# Editing a minibinder against a virion structural protein

The target is a virion structural protein, or possibly one domain of it: MFQCSVVNDAELAVYKQRTIRALDAEKPVDLKTRAIIRAFSEWPNIATVWAFTGEVRKDGDKLRTRRHHSLTFVATVAGLKDINHLLEGWQPHEYGKRFQLNFTWLRQEGNANLCYPSWTFRLNYRPDPDVMESVMEHWLALAIFTEHNH

The starting binder has 89 residues: SEEEAKEFFRAQLESLQEYFEEEGLDKEFPISKAKLYNVSEDGEEEEPVSIDDFDPFKNFMVDFPAEILINFSPLYDWFTKNFGLDDDE

Modelled complex:
């Protein structure tokens, strides 16, 4: 029977262990993205699943986004409240307009009939180095701030 | 079966769209305009798919291109209501 459910504490812990193994595997993730992953990993009710450093390529004399900066996570019910609180902190901020929220049903490894809801924050804009730096710093600050206030 | 899995996801998307319409949020989160993807084990989006032609046994993404990305509460409310989540602590 096909089912979808929010992760429980045990399932969350599995995802947290996967994040630690991925960081240990020296994936090519910049220092700021690593700091953001580490900050979210300190949240008790959220686990990161995937993270990408944004990539651009030249297409002639134009820059085009090849991959967006993004962070995908799963959360328990309590973690969903923490995410909602984080997003309220973005709501009045101009940089909030540059994030896109995506929703993914994640397949449970080894069980084709079970999935988990997950959420992705994705920067949906053309890279401008000064703006990108400011957005990433703001993202990190929010991850740290929300941890202290949940 | 594969068809049961596809019907599950179609029903989920219909439920989400109905909820957003009831809350007056359908202009912000127009499901009919969302892009759909299967997503690899590494988290990479594959080629776009349609609601009639996707692999229900892979990761399945709904890409909401809405400008109001910070309004997560409707998605949270929909999840708690429609998945029967236990939050009675």
């Amino acid at each position: 029977m096909f089912q979808c459910s929010v992760v429980n504490d045990a399932e969350l812990a599995v995802y947290k262990q996967r994040t630690i193994r991925a960081l240990d595997a020296e994936k090519p993730v910049d220092l700021k993205t690593r700091a953001i992953i580490r900050a979210f990993s300190e949240w008790p009710n959220i686990a990161t699943v995937w993270a990408f450093t944004g990539e651009v390529r030249k297409d002639g004399d134009k820059l085009r986004t090849r991959r967006h900066h993004s962070l995908t996570f799963v959360a328990t019910v309590a973690g969903l409240k923490d995410i909602n609180h984080l997003l309220e902190g973005w709501q009045p901020h101009e940089y909030g307009k540059r994030f896109q929220l995506n929703f993914t049903w994640l397949r449970q490894e080894g069980n084709a009939n079970l999935c988990y809801p997950s959420w992705t924050f994705r920067l949906n804009y053309r890279p401008d180095p000064d703006v990108m730096e400011s957005v990433m710093e703001h993202w990190l600050a929010l991850a740290i701030f929300t941890e202290h206030n949940h | 079966s594969e068809e049961e899995a596809k019907e599950f996801f179609r029903a989920q998307l219909e439920s989400l769209q109905e909820y957003f319409e009831e809350e007056g949020l359908d202009k912000e989160f127009p499901i009919s305009k969302a892009k759909l993807y299967n997503v690899s084990e590494d988290g990479e989006e594959e080629e776009p798919v349609s609601i009639d032609d996707f692999d229900p046994f892979k990761n399945f993404m709904v890409d909401f291109p809405a400008e109001i990305l910070i309004n997560f509460s409707p998605l949270y409310d929909w999840f708690t209501k429609n998945f029967g989540l236990d939050d009675d602590e």

The site centers on a target strand running from F99 to R107, which pairs with the binder's third strand. On one side, the binder's first helix meets target F2, C4 and W105. Its second helix and adjoining loops cover a largely hydrophobic surface, while an acidic loop reaches target W50, F52 and R122. All structures and binding outcomes here are computed rather than measured.

## The central strand and its flanks

Design 1 is D63→W + F64→T + F72→H. Binder D63 forms a salt bridge with target R122, both D63 and the F64 backbone hydrogen-bond to target Q100, and F72 nestles among target I83, L87, L101 and W119. Predicted affinity decreases sharply, leaving no reliable pose. Lost charge pairing or poorer hydrophobic packing could each be responsible.

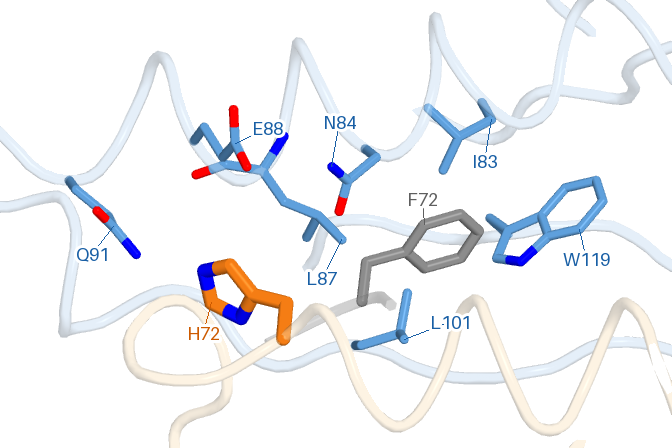
F72→H near target I83, L87, L101 and W119, with the old side chain gray, the new one orange and target residues blue. Each close-up shows one of several predicted models, with close polar atoms joined by dashes; the description keeps to bonds found in a majority of the models.

Design 2 makes one edit, F60→N. Binder F60 lies against target W105 and pairs with its backbone. The design is predicted to bind far worse and cannot be placed confidently. Asparagine can make the same backbone bond, so the aromatic side chain is probably what matters.

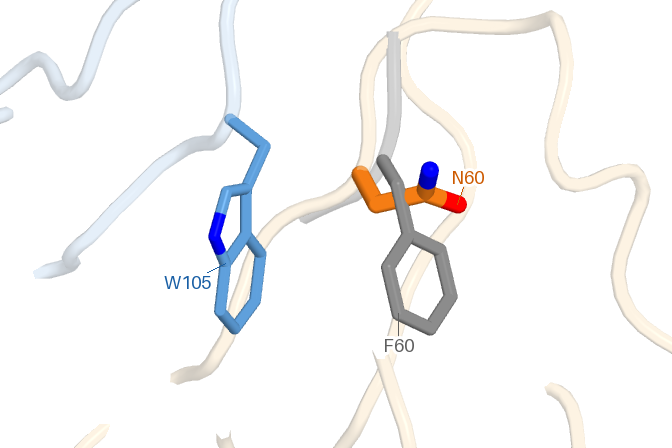
F60→N beside target W105.

Design 3 is E45→L + F79→D + L85→I. Binder E45 pairs with target R122, F79 contacts target F103, P117 and W119, and L85 touches target V6 and V77. Computed binding goes down steeply, and the pose is uncertain. Burying aspartate among nonpolar rings is a plausible cause, though not an isolated one.

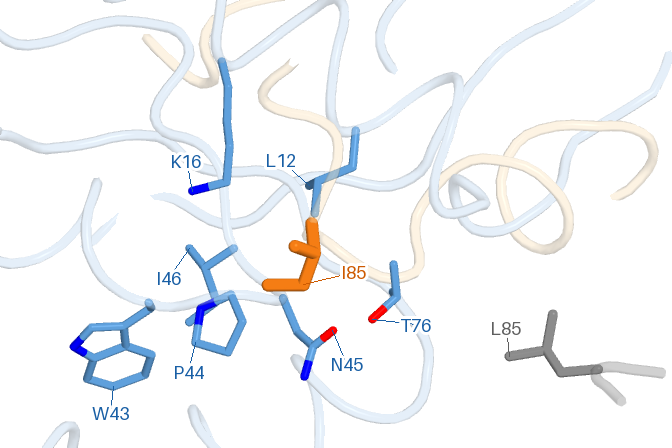
L85→I, laid onto the earlier pose, with target W43, P44, I46 and T76.

Design 4 combines N59→F + L69→W + S73→N. Binder N59 hydrogen-bonds to the target R107 backbone, L69 rests on target G96, K97 and Q100, and S73 grazes target N84. The edits are predicted to weaken binding greatly, and no dependable complex emerges. Phenylalanine's side chain cannot replace that hydrogen bond, and tryptophan may crowd its neighbors.

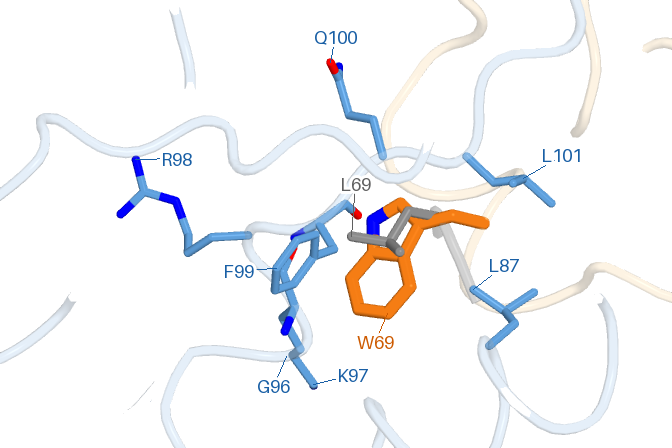
L69→W near target G96, K97 and Q100.

Design 5 is N59→Q + F60→S + Y76→Q, at binder positions that touch target L106, W105 and L80, respectively. Predicted binding is greatly reduced, with no trustworthy pose. This fits the apparent need for F60's ring, although the other edits may contribute. The starting binder remains the best design so far.

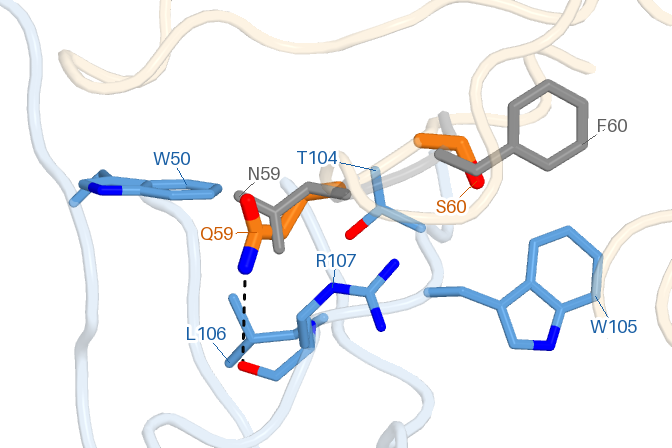
N59→Q + F60→S near target W50, W105, L106 and R107.

Design 6 is E41→D + D63→E + I68→G. The binder's E41 backbone bonds to target W50, D63 engages target Q100, N102 and R122, and I68 has no consistent contact. The design is predicted to bind better, and all three edits are carried forward. D41 keeps the backbone bond and E63 the salt bridge. Binder G68 and L69 gain backbone pairing with target K97 and F99, and L69 now meets target L87 and W90. Glycine's flexibility may let this loop settle closer, but its share is not isolated.

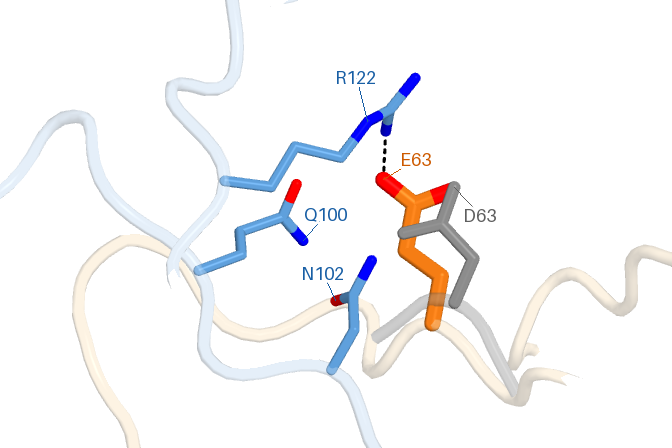
D63→E with target Q100, N102 and R122.

Design 7 introduces V62→D. Binder V62 pairs with the backbone of target F103 and leans on target W105. Computed binding goes down markedly, and the placement becomes unreliable. Aspartate favors strands less than valine and is costly to bury, which likely explains the loss.

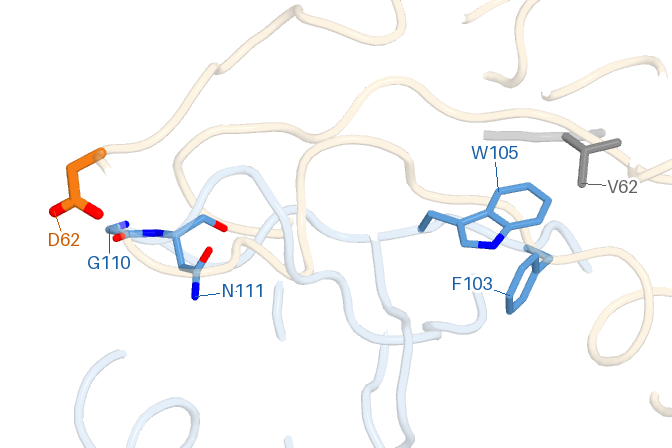
V62→D, laid onto the earlier pose, near target F103 and W105.

## The surrounding loops and helices

Design 8 applies F57→S to a binder loop residue currently touching target F2. Predicted affinity increases, making this the best design so far. S57 only brushes target R107, but the backbones of binder S1 and D42 gain bonds to target N113 and W50. Binder E46 also replaces E45 as the partner of target R122. A small polar residue may let the surrounding interface seat better.

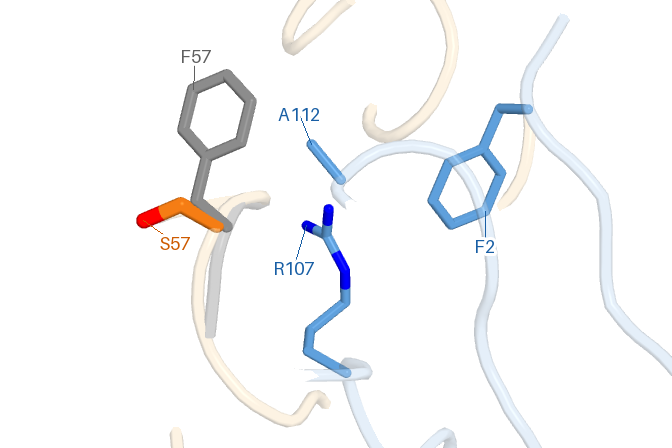
F57→S with target F2, R107 and A112.

Design 9 is N71→P, where the binder only skims target Q91. Predicted binding is essentially unchanged, and the edit is not kept. P71 makes no lasting contact, while binder I70 gains one with target L101. The asparagine apparently contributes little.

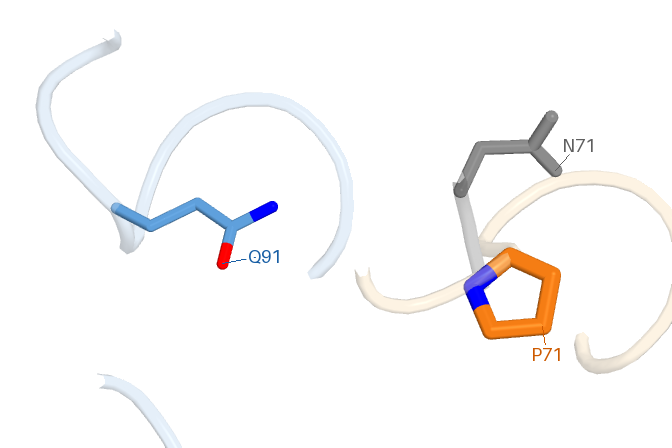
N71→P near target Q91.

Design 10, F83→Q, replaces a binder ring lying against target C4, F103 and P117. Computed binding holds about level, so F83 stays. Q83 retains only a glancing contact with target C4, suggesting that this packing is dispensable.

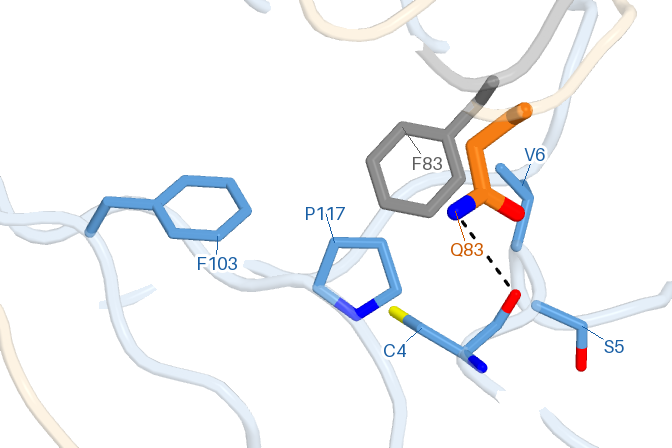
F83→Q with target C4, F103 and P117.

Design 11 is E45→V + E46→K + L75→R. Binder E45 sits near the like-charged target D59, E46 pairs with target R122, and L75 contacts target L101. The combination is predicted to bind far worse, with no convincing pose. Lysine may repel target R122, and arginine may bring charge into a nonpolar contact.

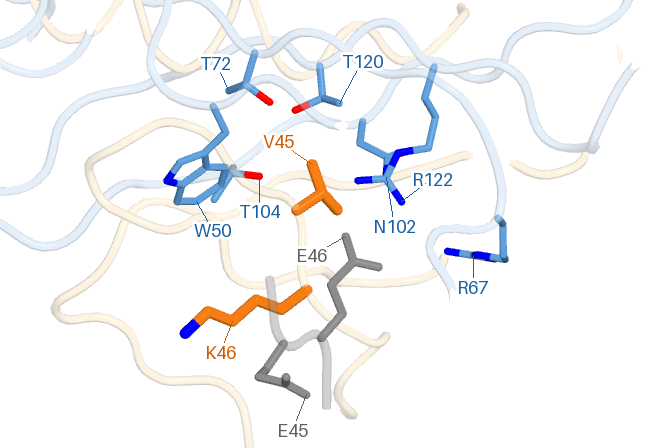
E45→V + E46→K, laid onto the earlier pose, near target W50, R67 and R122.

Design 12 makes the edit F72→W, where the binder now rests on target L101. Predicted affinity stays about the same, and F72 is retained. W72 touches that same leucine, so the larger ring seems to fit without adding anything useful.

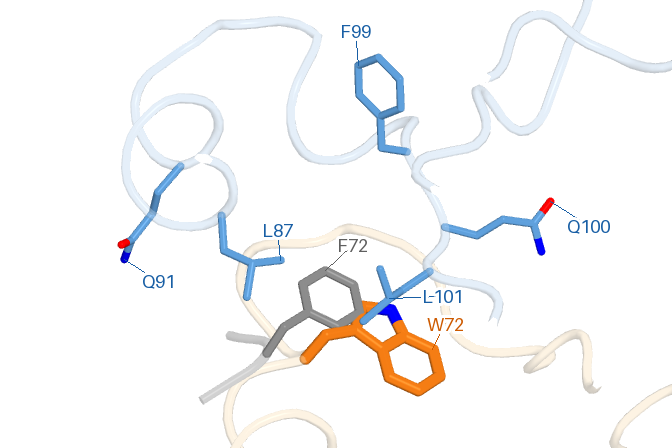
F72→W with target L87, Q91 and L101.

Design 13 is S1→Y + E44→R + I70→L. The binder's S1 backbone bonds to target N113, E44 contacts target F52 and forms a salt bridge with target R57, and I70 grazes target Q91. Predicted binding is reduced. Y1 touches target A112 and L70 meets target Q100 and L101, but the hydrogen bond and salt bridge disappear, and R44 approaches positively charged target R67. These polar costs may outweigh the added packing.

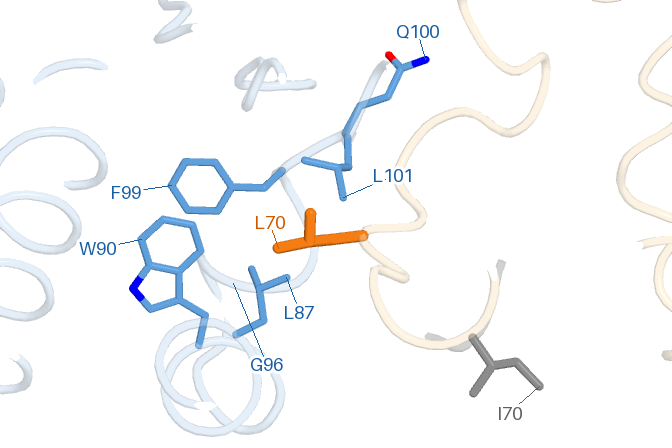
I70→L near target L87, Q100 and L101, with the old binder laid onto the new pose.

Design 14 combines F8→P + S40→H + E45→K. Binder F8 contacts target F2, C4 and W105, S40 lightly touches target W50, and E45 neighbors target D59. Computed binding goes down. P8 reaches only target F2, H40 remains peripheral, and K45 lies near target R122. Lost packing, proline's strain on the helix and charge repulsion are all candidate causes.

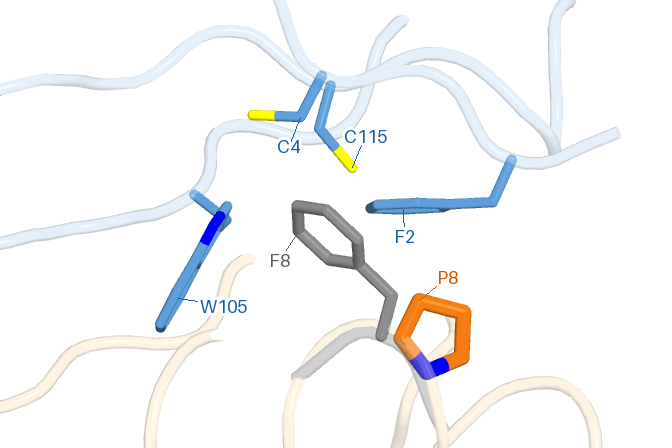
F8→P with target F2, C4, W105 and C115.

## The central strand and the loop leading into it

Design 15 is P56→V, at a binder residue whose backbone bonds to target R107. The edit is predicted to weaken binding. That bond survives, so local contacts do not explain the result. Farther away, binder D42 loses its bond to target W50, and target R122 switches from binder E46 to E45. Proline's rigidity may help position the binder.

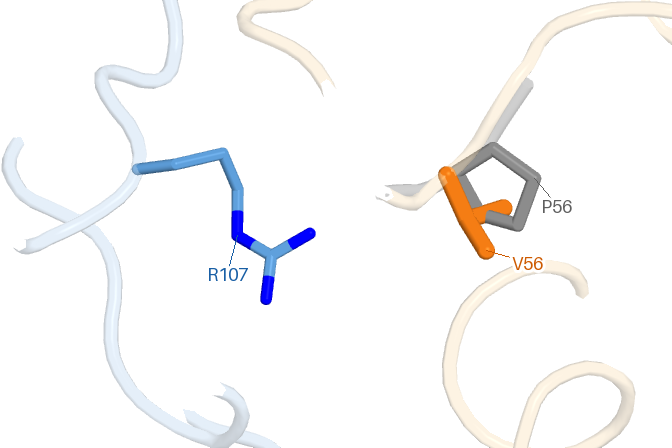
P56→V beside target R107.

Design 16 is S57→F + M61→Q + E63→H. Binder S57 brushes target R107, M61 lies on target N102 and T104, and E63 now hydrogen-bonds to target Q100. Predicted affinity decreases. Q61 and H63 bond to target T104 and N102, and F57 touches target F2 and A112, but the bonds gained by binder S1 and D42 vanish. Undoing design 8 plausibly contributes, although the three effects cannot be separated.

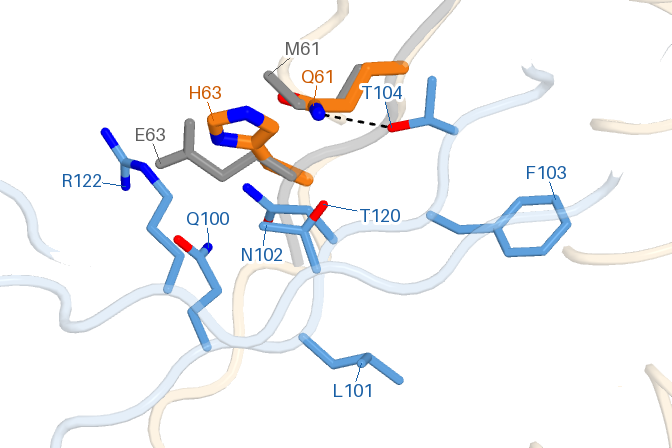
M61→Q + E63→H with target Q100, N102, T104 and R122.

## The interface as a whole

The overall best is design 8, which carries E41→D + F57→S + D63→E + I68→G and is predicted to bind far better than the start, with a confidently modelled interface.

Its sequence is: SEEEAKEFFRAQLESLQEYFEEEGLDKEFPISKAKLYNVSDDGEEEEPVSIDDFDPSKNFMVEFPAEGLINFSPLYDWFTKNFGLDDDE

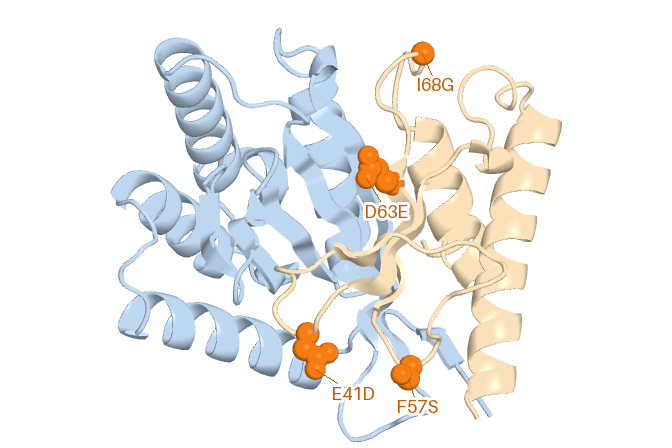
The whole final complex, with the target pale blue, the binder pale orange and side chains that differ from the start as orange spheres.

The predictions favor a binder strand paired with target L101, F103 and W105, with aromatic F60 and nonpolar V62 covering target W105. Single edits support both positions. Combined edits suggest, less firmly, keeping hydrophobic residues at binder 8, 75 and 79, asparagine at 59, and acidic residues at 44, 46 and 63, in the region of target R57 and R122.

In the binder's loops, the predictions favor proline at 56, serine over phenylalanine at 57, and glycine at 68 together with D41 and E63. They tolerate proline at 71, tryptophan at 72 and glutamine at 83. They argue against small polar residues over target W105, charges in the hydrophobic contacts, proline in the first helix, and positive side chains facing the target's arginines.